# Substitutions in an antibody Fv against an ATP-cone domain-containing protein

Target, an ATP-cone domain-containing protein: MNKLLRLRNMKRQQNDRRDFHERREFPKREKKLDMRRSEEFGYMLGKAVESLPDSVRGAIRGSIYSLASKKGIKEAKEFIGKKYQEGVIDYDTQKKLINLIYDYSKYR

Starting Fv, numbered sequentially along each chain: VH: QVQLVQSGAEVKKPGASVKVSCKASGYTFTDSSISWVRQAPGQGLEWMGWIIISDGIKSYNQKLQGRVTMTTDTSTSTAYMELRSLRSDDTAVYYCARGNYDEGNAFDYWGQGTLVTVSS VL: DIVMTQSPDSLAVSLGERATINCKSSQSLLKTFDNKEALTWYQQKPGQPPKLLIYWVSTRASGVPDRFSGSGSGTDFTLTISSLQAEDVAVYYCQSRQVLTYTFGQGTKLEIK

Structure prediction before any mutation:
Amino acid sequence: MNKLLRLRNMKRQQNDRRDFHERREFPKREKKLDMRRSEEFGYMLGKAVESLPDSVRGAIRGSIYSLASKKGIKEAKEFIGKKYQEGVIDYDTQKKLINLIYDYSKYR
Amino acid sequence: QVQLVQSGAEVKKPGASVKVSCKASGYTFTDSSISWVRQAPGQGLEWMGWIIISDGIKSYNQKLQGRVTMTTDTSTSTAYMELRSLRSDDTAVYYCARGNYDEGNAFDYWGQGTLVTVSS
Amino acid sequence: DIVMTQSPDSLAVSLGERATINCKSSQSLLKTFDNKEALTWYQQKPGQPPKLLIYWVSTRASGVPDRFSGSGSGTDFTLTISSLQAEDVAVYYCQSRQVLTYTFGQGTKLEIK
């Protein structure tokens, strides 16, 4: 029995045979922060920026978390690369942060 | 034709504050940083601090001991530097300079300078 | 804090001759920005703001004549003017960039002998 068809139409008794097309027509997935792991990510992000001067640490941490969770990993990566170009973070910090946002990502 | 135009010369008494403006034109203001550099008469260049225009992240020279504040107004493409509790050894020409991210944040364009004289 | 030390404090060079200005950092400029070193040179003529000459040790800024060249690595850097011209009379500054901070050398005054 087709469980996917039942899940799609549990409230109605429509004879809907679009189960394969409906699954294929889901909105485009984007890589974002895995929200099941967001507390662990927040802790690891805090550790990754620990070496930054106090003047920028909070801003960098907050921006990366917000971008990764709300926009996507692409936007978070672009922000990290921009901060490296601007001289706000060094090369090693950039590498750590990029690795971190990908390690805690998922398509959603 | 990038241009940075600074406010005019100032004469101040010890203990006062000064706020110098730097109006940018000829480029996208939010794509850069602004640094402030001062030069006492007959002396070398001293970096005072910088501000990243797009998000307001700033870094100050620690020697200025919290006496400096850098701000921007993106609606007018203007950067500001305020120096408080002025002393006679703050007499200098104050420059703003654009940090160009494509050139390693080198200061590729400079304002004309603003003379600030602190005297009794 | 990093200290940038230039030598000499001043020099006089005949027109058409080579001028050499040295800049030494108190710590290595390697590694902070991958395989690049944030060492910059500025020229300041009397009564004018500084002008960018060279960035990333050896890359000339736009409009800078090819008689200006930069070299060096680690802690020791050099600005060279291969054939001095009258308009090159100026004070020359090196500058290092660390994360979030900049430090200028004390400057080197170049005159025509």
């Amino acid at each position: 029995m087709n469980k996917l068809l039942r899940l799609r139409n549990m409230k109605r008794q429509q004879n809907d045979r679009r189960d394969f097309h409906e699954r294929r027509e889901f909105p485009k997935r984007e890589k974002k922060l895995d929200m099941r792991r967001s507390e662990e990510f927040g802790y690891m992000l805090g550790k990754a920026v620990e070496s930054l001067p106090d003047s920028v640490r909070g801003a960098i941490r907050g921006s990366i978390y917000s971008l990764a969770s709300k926009k996507g990993i692409k936007e978070a990566k672009e922000f990290i690369g921009k901060k490296y170009q601007e001289g706000v973070i060094d090369y090693d910090t950039q590498k750590k942060l990029i690795n971190l946002i990908y390690d805690y990502s998922k398509y959603r | 034709q990038v241009q940075l135009v600074q406010s005019g010369a100032e004469v101040k008494k010890p203990g006062a504050s000064v706020k110098v403006s730097c109006k940018a034109s000829g480029y996208t203001f939010t794509d850069s940083s602004i640094s402030w550099v001062r030069q006492a008469p007959g002396q070398g260049l001293e970096w005072m601090g910088w501000i990243i225009i797009s998000d307001g992240i700033k870094s100050y020279n620690q020697k200025l001991q919290g006496r400096v504040t850098m701000t921007t107004d993106t609606s007018t493409s203007t950067a500001y530097m305020e120096l408080r509790s002025l002393r006679s050894d703050d007499t200098a020409v104050y420059y703003c300079a654009r940090g160009n991210y494509d050139e390693g944040n080198a200061f590729d364009y400079w304002g004309q300078g603003t003379l600030v004289t602190v005297s009794s | 804090d990093i200290v940038m030390t230039q030598s000499p404090d001043s020099l006089a060079v005949s027109l058409g001759e080579r001028a050499t200005i040295n800049c030494k950092s108190s710590q290595s400029l390697l590694k902070t920005f991958d395989n690049k070193e944030a060492l910059t040179w500025y020229q300041q003529k009397p009564g004018q703001p500084p002008k960018l000459l060279i960035y990333w040790v050896s890359t000339r800024a736009s409009g800078v004549p090819d008689r200006f060249s930069g070299s060096g690595s680690g802690t020791d850097f050099t600005l060279t003017i291969s054939s001095l011209q009258a308009e090159d009379v100026a004070v020359y500054y090196c500058q290092s960039r660390q994360v979030l901070t900049y430090t200028f050398g004390q400057g080197t005054k170049l005159e025509i002998k």

All structures and binding effects described here are computed predictions, not measurements.

## Trial 1: heavy-chain Y101T

Heavy-chain Y101T is computed to be favorable relative to the starting design. In CDR-H3, Tyr101 rests against target Glu86, whereas threonine reaches both Gln85 and Glu86. A compact polar side chain may sit comfortably against this polar stretch of helix. The variant becomes the incumbent, the best design so far and the basis for the next trial.

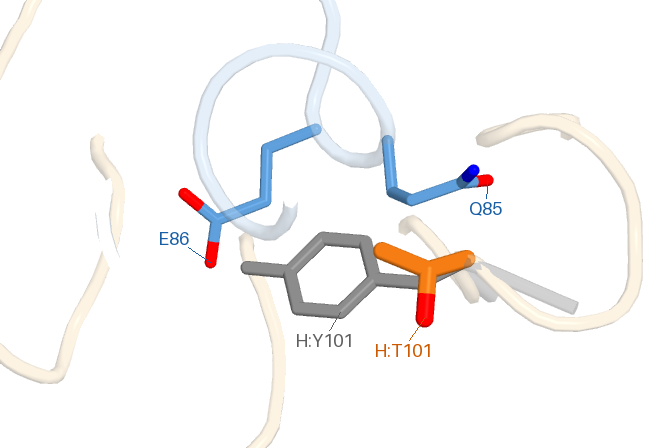
Heavy-chain Y101T beside target Gln85 and Glu86, with the old side chain gray, the new one orange and target residues blue. These views use one predicted model apiece and draw its polar contacts as dashes; the discussion ignores those that don't recur across predictions.

## Trial 2: heavy-chain N105A

The computed effect of heavy-chain N105A is favorable, and it is kept. Asn105, in CDR-H3, hydrogen-bonds to the backbone of target Gln85 and lies against Glu86; alanine only grazes them. However, light-chain Arg97 now bonds to the Gln85 backbone, and heavy-chain Ile57 gains contact with target Ile60. Trimming the asparagine plausibly lets another hydrogen-bond donor take its place.

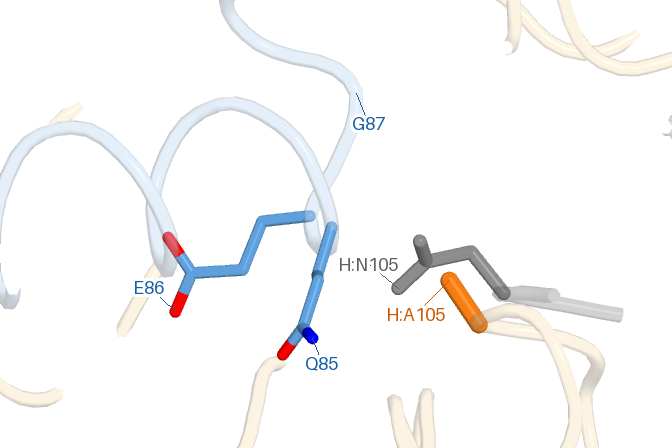
Heavy-chain N105A with target Gln85, Glu86 and Gly87.

## Trial 3: light-chain K31R

Light-chain K31R is computed to be strongly unfavorable, so the incumbent stands. Lys31, in CDR-L1, has no stable target contact, while arginine hydrogen-bonds to target Tyr84. Light-chain Phe33 trades target Gly87 for Tyr91, and heavy-chain Ile52 gains target Val88. Meanwhile, light-chain Thr32 and Asp34 lose backbone hydrogen bonds to target Tyr91 and Tyr84, respectively. In this version of the loop, the new bond seems to come at its neighbors' expense.

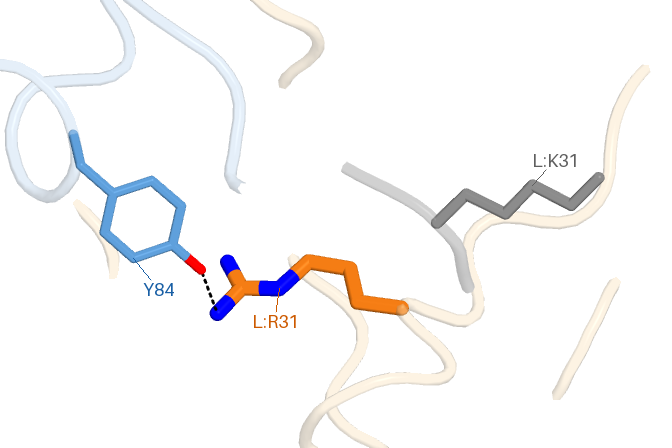
Light-chain K31R with target Tyr84.

## Trial 4: heavy-chain A105Q + light-chain V99A

Together, heavy-chain A105Q + light-chain V99A are computed to be strongly unfavorable, and neither is kept. In the incumbent, Ala105 skims target Gln85 and Glu86, and Val99 in CDR-L3 lies against target Ile89 and Asp90. The variant yields no reliable binding geometry. Glutamine might crowd the first site, or alanine underfill the second, but their effects cannot be separated.

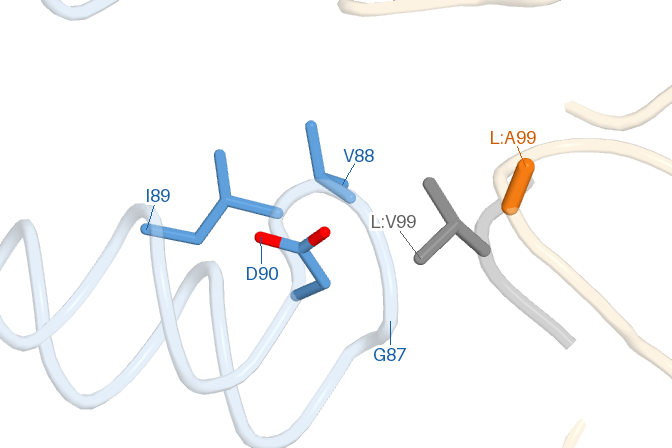
Light-chain V99A with target Gly87, Val88, Ile89 and Asp90.

## Trial 5: heavy-chain D55M + I57L, light-chain T32N + L100V

For heavy-chain D55M + I57L with light-chain T32N + L100V, the computed outcome is strongly unfavorable. The incumbent is retained.

All four original residues engage the target. Heavy-chain Asp55 forms a salt bridge with Lys83, and Ile57 nestles among Val56, Ala59, Ile60, Lys83 and Val88. Light-chain Thr32 touches Asp90 and bonds backbone to backbone with Tyr91. Light-chain Leu100 bonds likewise with Gly87 while covering Pro53, Val56 and Val88. The variant cannot be placed with confidence, so the lost charge and altered hydrophobic shapes are only possible causes.

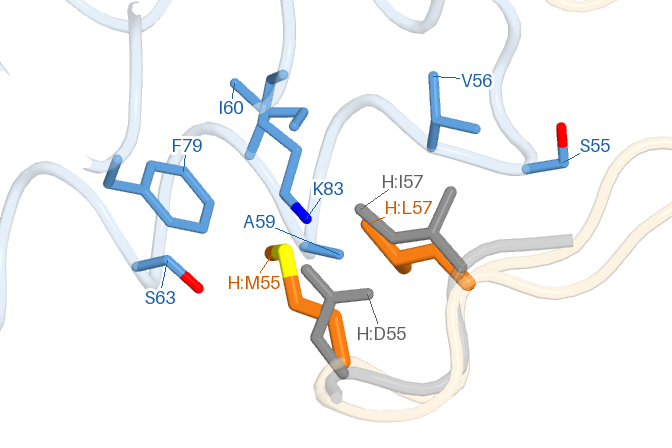
Heavy-chain I57L + D55M, laid onto the earlier design's pose, with target residues including Val56, Ala59, Ile60 and Lys83.

## Trial 6: heavy-chain G99I + T101Y, light-chain K31R + E37D

Heavy-chain G99I + T101Y with light-chain K31R + E37D is computed to be favorable, and all four are carried forward. The restored Tyr101 touches target Gln85 and Glu86, as threonine does. The other three positions have no persistent target contact before or after. Heavy-chain Trp50 and Ile57 lose target Glu86 and Ile60, respectively, and light-chain Thr32 loses its backbone bond to target Tyr91.

These contacts do not explain the gain. Since the set reverses trial 1 and repeats trial 3, the value of those substitutions appears to depend on their surroundings.

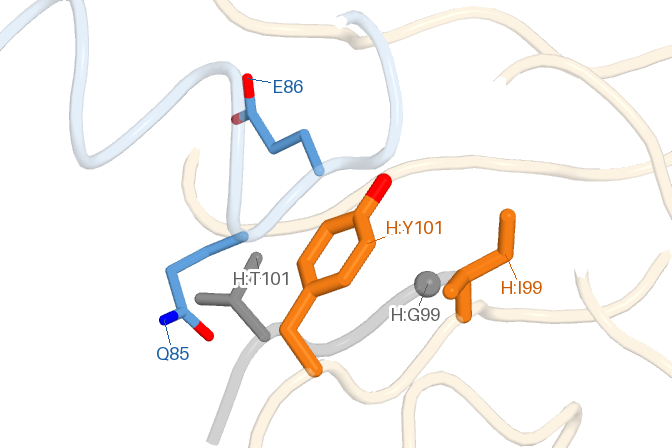
Heavy-chain T101Y + G99I with target Gln85 and Glu86.

## Trial 7: light-chain F33G + T101S

Light-chain F33G + T101S is computed to be favorable, giving a new incumbent. Phe33 lies against target Tyr84 and Gly87; glycine instead makes a backbone hydrogen bond to Tyr84. Light-chain Arg31 now leans on Tyr84 and bonds to its backbone, and Thr32 meets target Tyr91, although light-chain Asp34 loses a backbone bond to Tyr84.

Removing the ring may let CDR-L1 settle closer around the target's tyrosines. Position 101, in CDR-L3, makes no lasting target contact with either residue, but an indirect contribution remains possible.

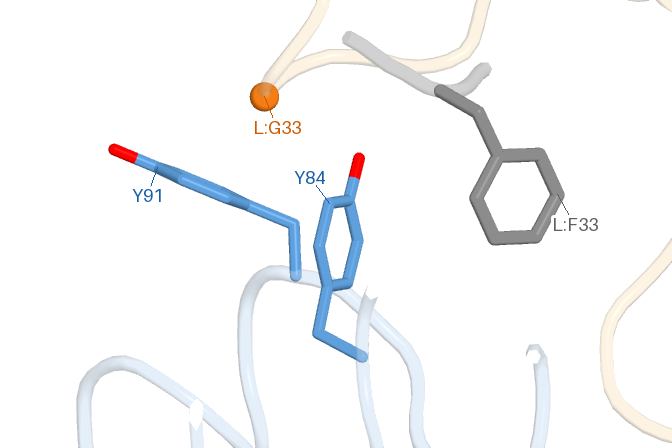
Light-chain F33G with target Tyr84 and Tyr91, the old binder laid onto the new pose.

## Trial 8: heavy-chain K58R

Heavy-chain K58R is computed to be essentially neutral and is not adopted. Either residue at this CDR-H2 position only brushes target Ser55 and Val56. An exchange that preserves charge at the interface's rim probably has little to act on.

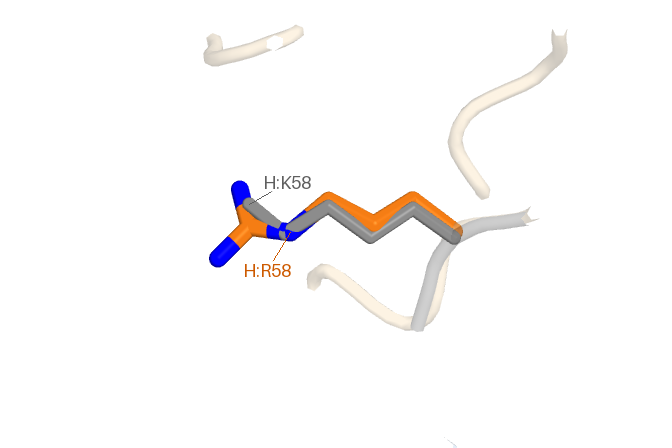
Heavy-chain K58R, with no target residue close enough to be drawn.

## Trial 9: heavy-chain D55E + light-chain T32D

An unfavorable effect is computed for heavy-chain D55E + light-chain T32D, leaving the incumbent in place. Glu55 preserves the salt bridge to target Lys83 and, like aspartate, sits near the like-charged Glu86. Asp32 still contacts target Tyr91. However, heavy-chain Trp50 and Ile57 both lose target Val88. The longer acid may nudge CDR-H2 off this hydrophobic contact, though the new light-chain charge could also matter.

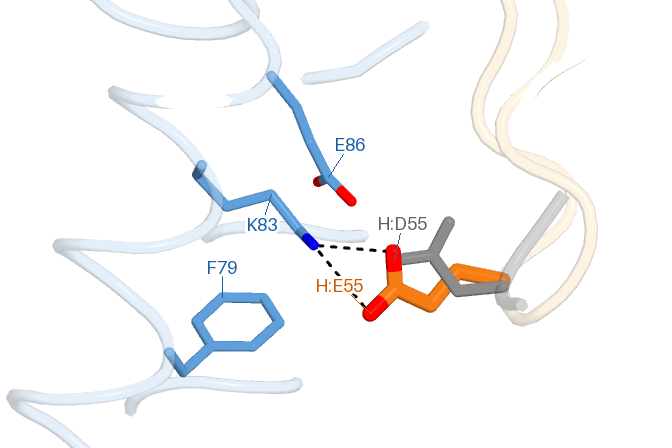
Heavy-chain D55E with target Phe79, Lys83 and Glu86.

## Trial 10: heavy-chain D102E, light-chain R31K + T32K + G33F

Heavy-chain D102E with light-chain R31K + T32K + G33F is computed to be unfavorable and is set aside. Heavy-chain position 102 merely shifts its glancing contact from target Gln85 to Met1. In the light chain, Lys31 lacks arginine's hydrogen bond and scarcely reaches target Tyr84, while Lys32 loses hold of Tyr91. Phe33 touches both tyrosines but gives up glycine's backbone bond. The altered CDR-L1 fit is a likely cause, although no single substitution can be blamed.

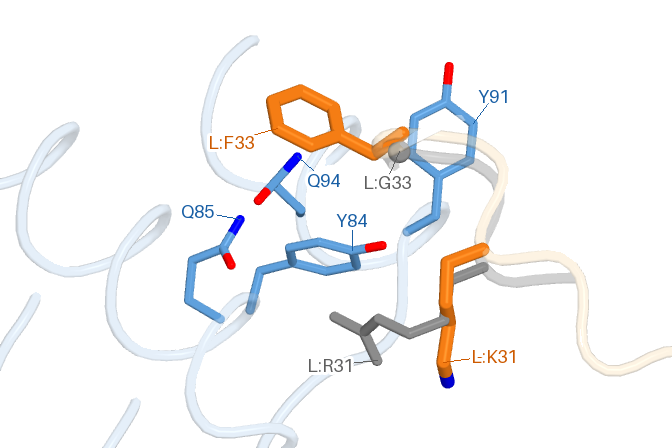
Light-chain G33F + R31K with target Tyr84, Gln85, Tyr91 and Gln94.

## Trial 11: light-chain T32I

No appreciable change is computed for light-chain T32I, so threonine stays. Isoleucine keeps threonine's branched shape and its contact with target Tyr91, suggesting that the hydroxyl is dispensable.

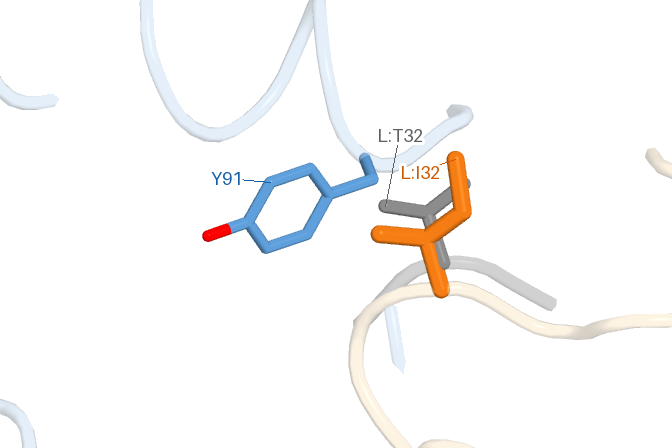
Light-chain T32I with target Tyr91.

## Trial 12: light-chain T32L

Light-chain T32L is computed to be about neutral, and the incumbent is unchanged. Leucine, like threonine, rests against target Tyr91. Extra hydrophobic bulk apparently earns nothing here.

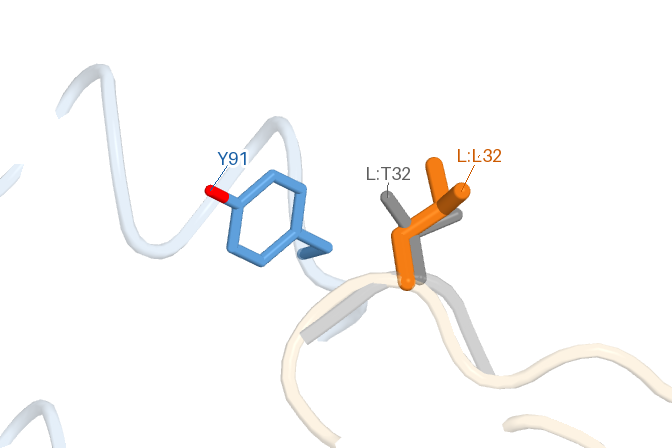
Light-chain T32L with target Tyr91.

## Trial 13: heavy-chain D55T + I57E

The pair heavy-chain D55T + I57E is computed to be strongly unfavorable and is discarded. Thr55 gives up the salt bridge with target Lys83, and Glu57 takes it over. Glu57 retains isoleucine's contacts with target Val56 and Ala59, but loses Val88 and lies near the negative Glu86. Heavy-chain Lys58 gains a backbone bond to target Ser55. Moving the carboxylate into a largely hydrophobic patch probably carries a desolvation cost that these polar contacts cannot repay.

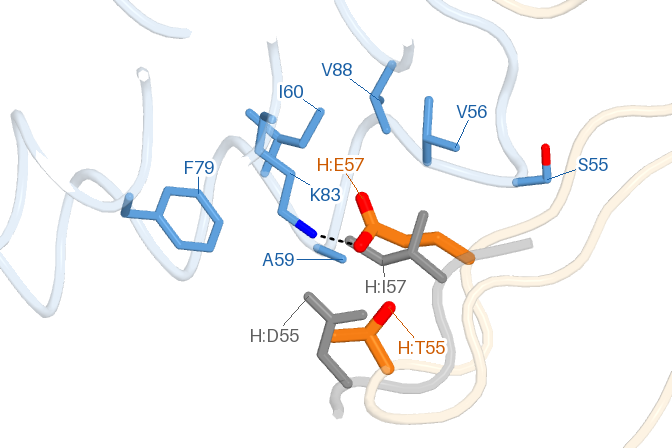
Heavy-chain I57E + D55T with target residues including Val56, Ala59, Lys83 and Val88.

## Trial 14: light-chain G33M

On its own, light-chain G33M is computed to be unfavorable, so glycine remains. Methionine contacts target Tyr84 and Tyr91, but the backbone bond to Tyr84 disappears and light-chain Thr32 loses Tyr91. Together with the phenylalanine results, this suggests that bulk here obstructs the loop's close approach.

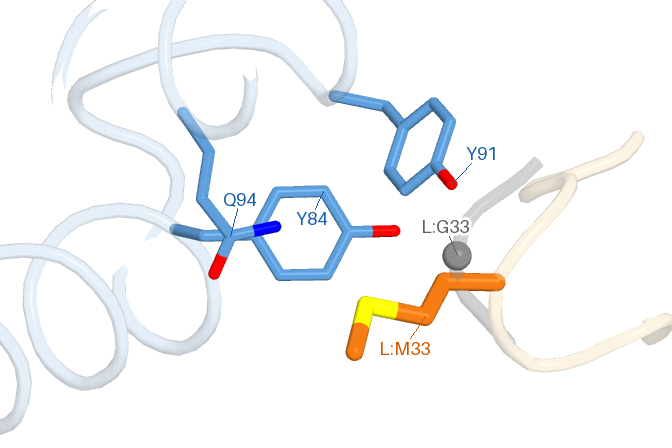
Light-chain G33M with target Tyr84, Tyr91 and Gln94.

## What the predictions favor

The best design is the incumbent from trial 7, carrying heavy-chain G99I + N105A and light-chain K31R + F33G + E37D + T101S. It is computed to be far more favorable than the start, with a confidently modelled interface.

Its sequence: VH: QVQLVQSGAEVKKPGASVKVSCKASGYTFTDSSISWVRQAPGQGLEWMGWIIISDGIKSYNQKLQGRVTMTTDTSTSTAYMELRSLRSDDTAVYYCARINYDEGAAFDYWGQGTLVTVSS VL: DIVMTQSPDSLAVSLGERATINCKSSQSLLRTGDNKDALTWYQQKPGQPPKLLIYWVSTRASGVPDRFSGSGSGTDFTLTISSLQAEDVAVYYCQSRQVLSYTFGQGTKLEIK

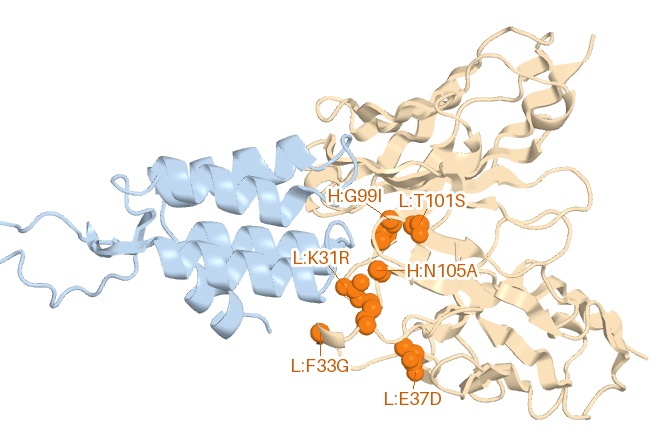
The final complex, with the target pale blue, the binder pale orange and side chains that differ from the start as orange spheres.

The predictions favor a binder that grips the target from Lys83 to Tyr91, along with the patch formed by Pro53, Val56 and Ala59. Hydrophobic side chains cover that patch and target Val88: heavy-chain Trp50 and Ile57, and light-chain Leu100, whose backbone also bonds to target Gly87. Light-chain Val99 covers target Ile89 and Asp90.

Along the target helix, a short acid at heavy-chain 55 pairs with Lys83, and heavy-chain Ile52 and Tyr101 rest against Glu86. A small residue at heavy-chain 105 appears to let light-chain Arg97 bond to the Gln85 and Glu86 backbone. Target Tyr84 takes hydrogen bonds from light-chain Arg31, Gly33 and Asp34, with arginine favored only in combination with other substitutions. Against target Tyr91, light-chain 32 accepts threonine, isoleucine or leucine.

The predictions argue against bulk at light-chain 33. Less certainly, because these changes come only in combinations, they also discourage charge at heavy-chain 57 or light-chain 32, replacing heavy-chain Asp55, and shrinking light-chain Val99 or Leu100.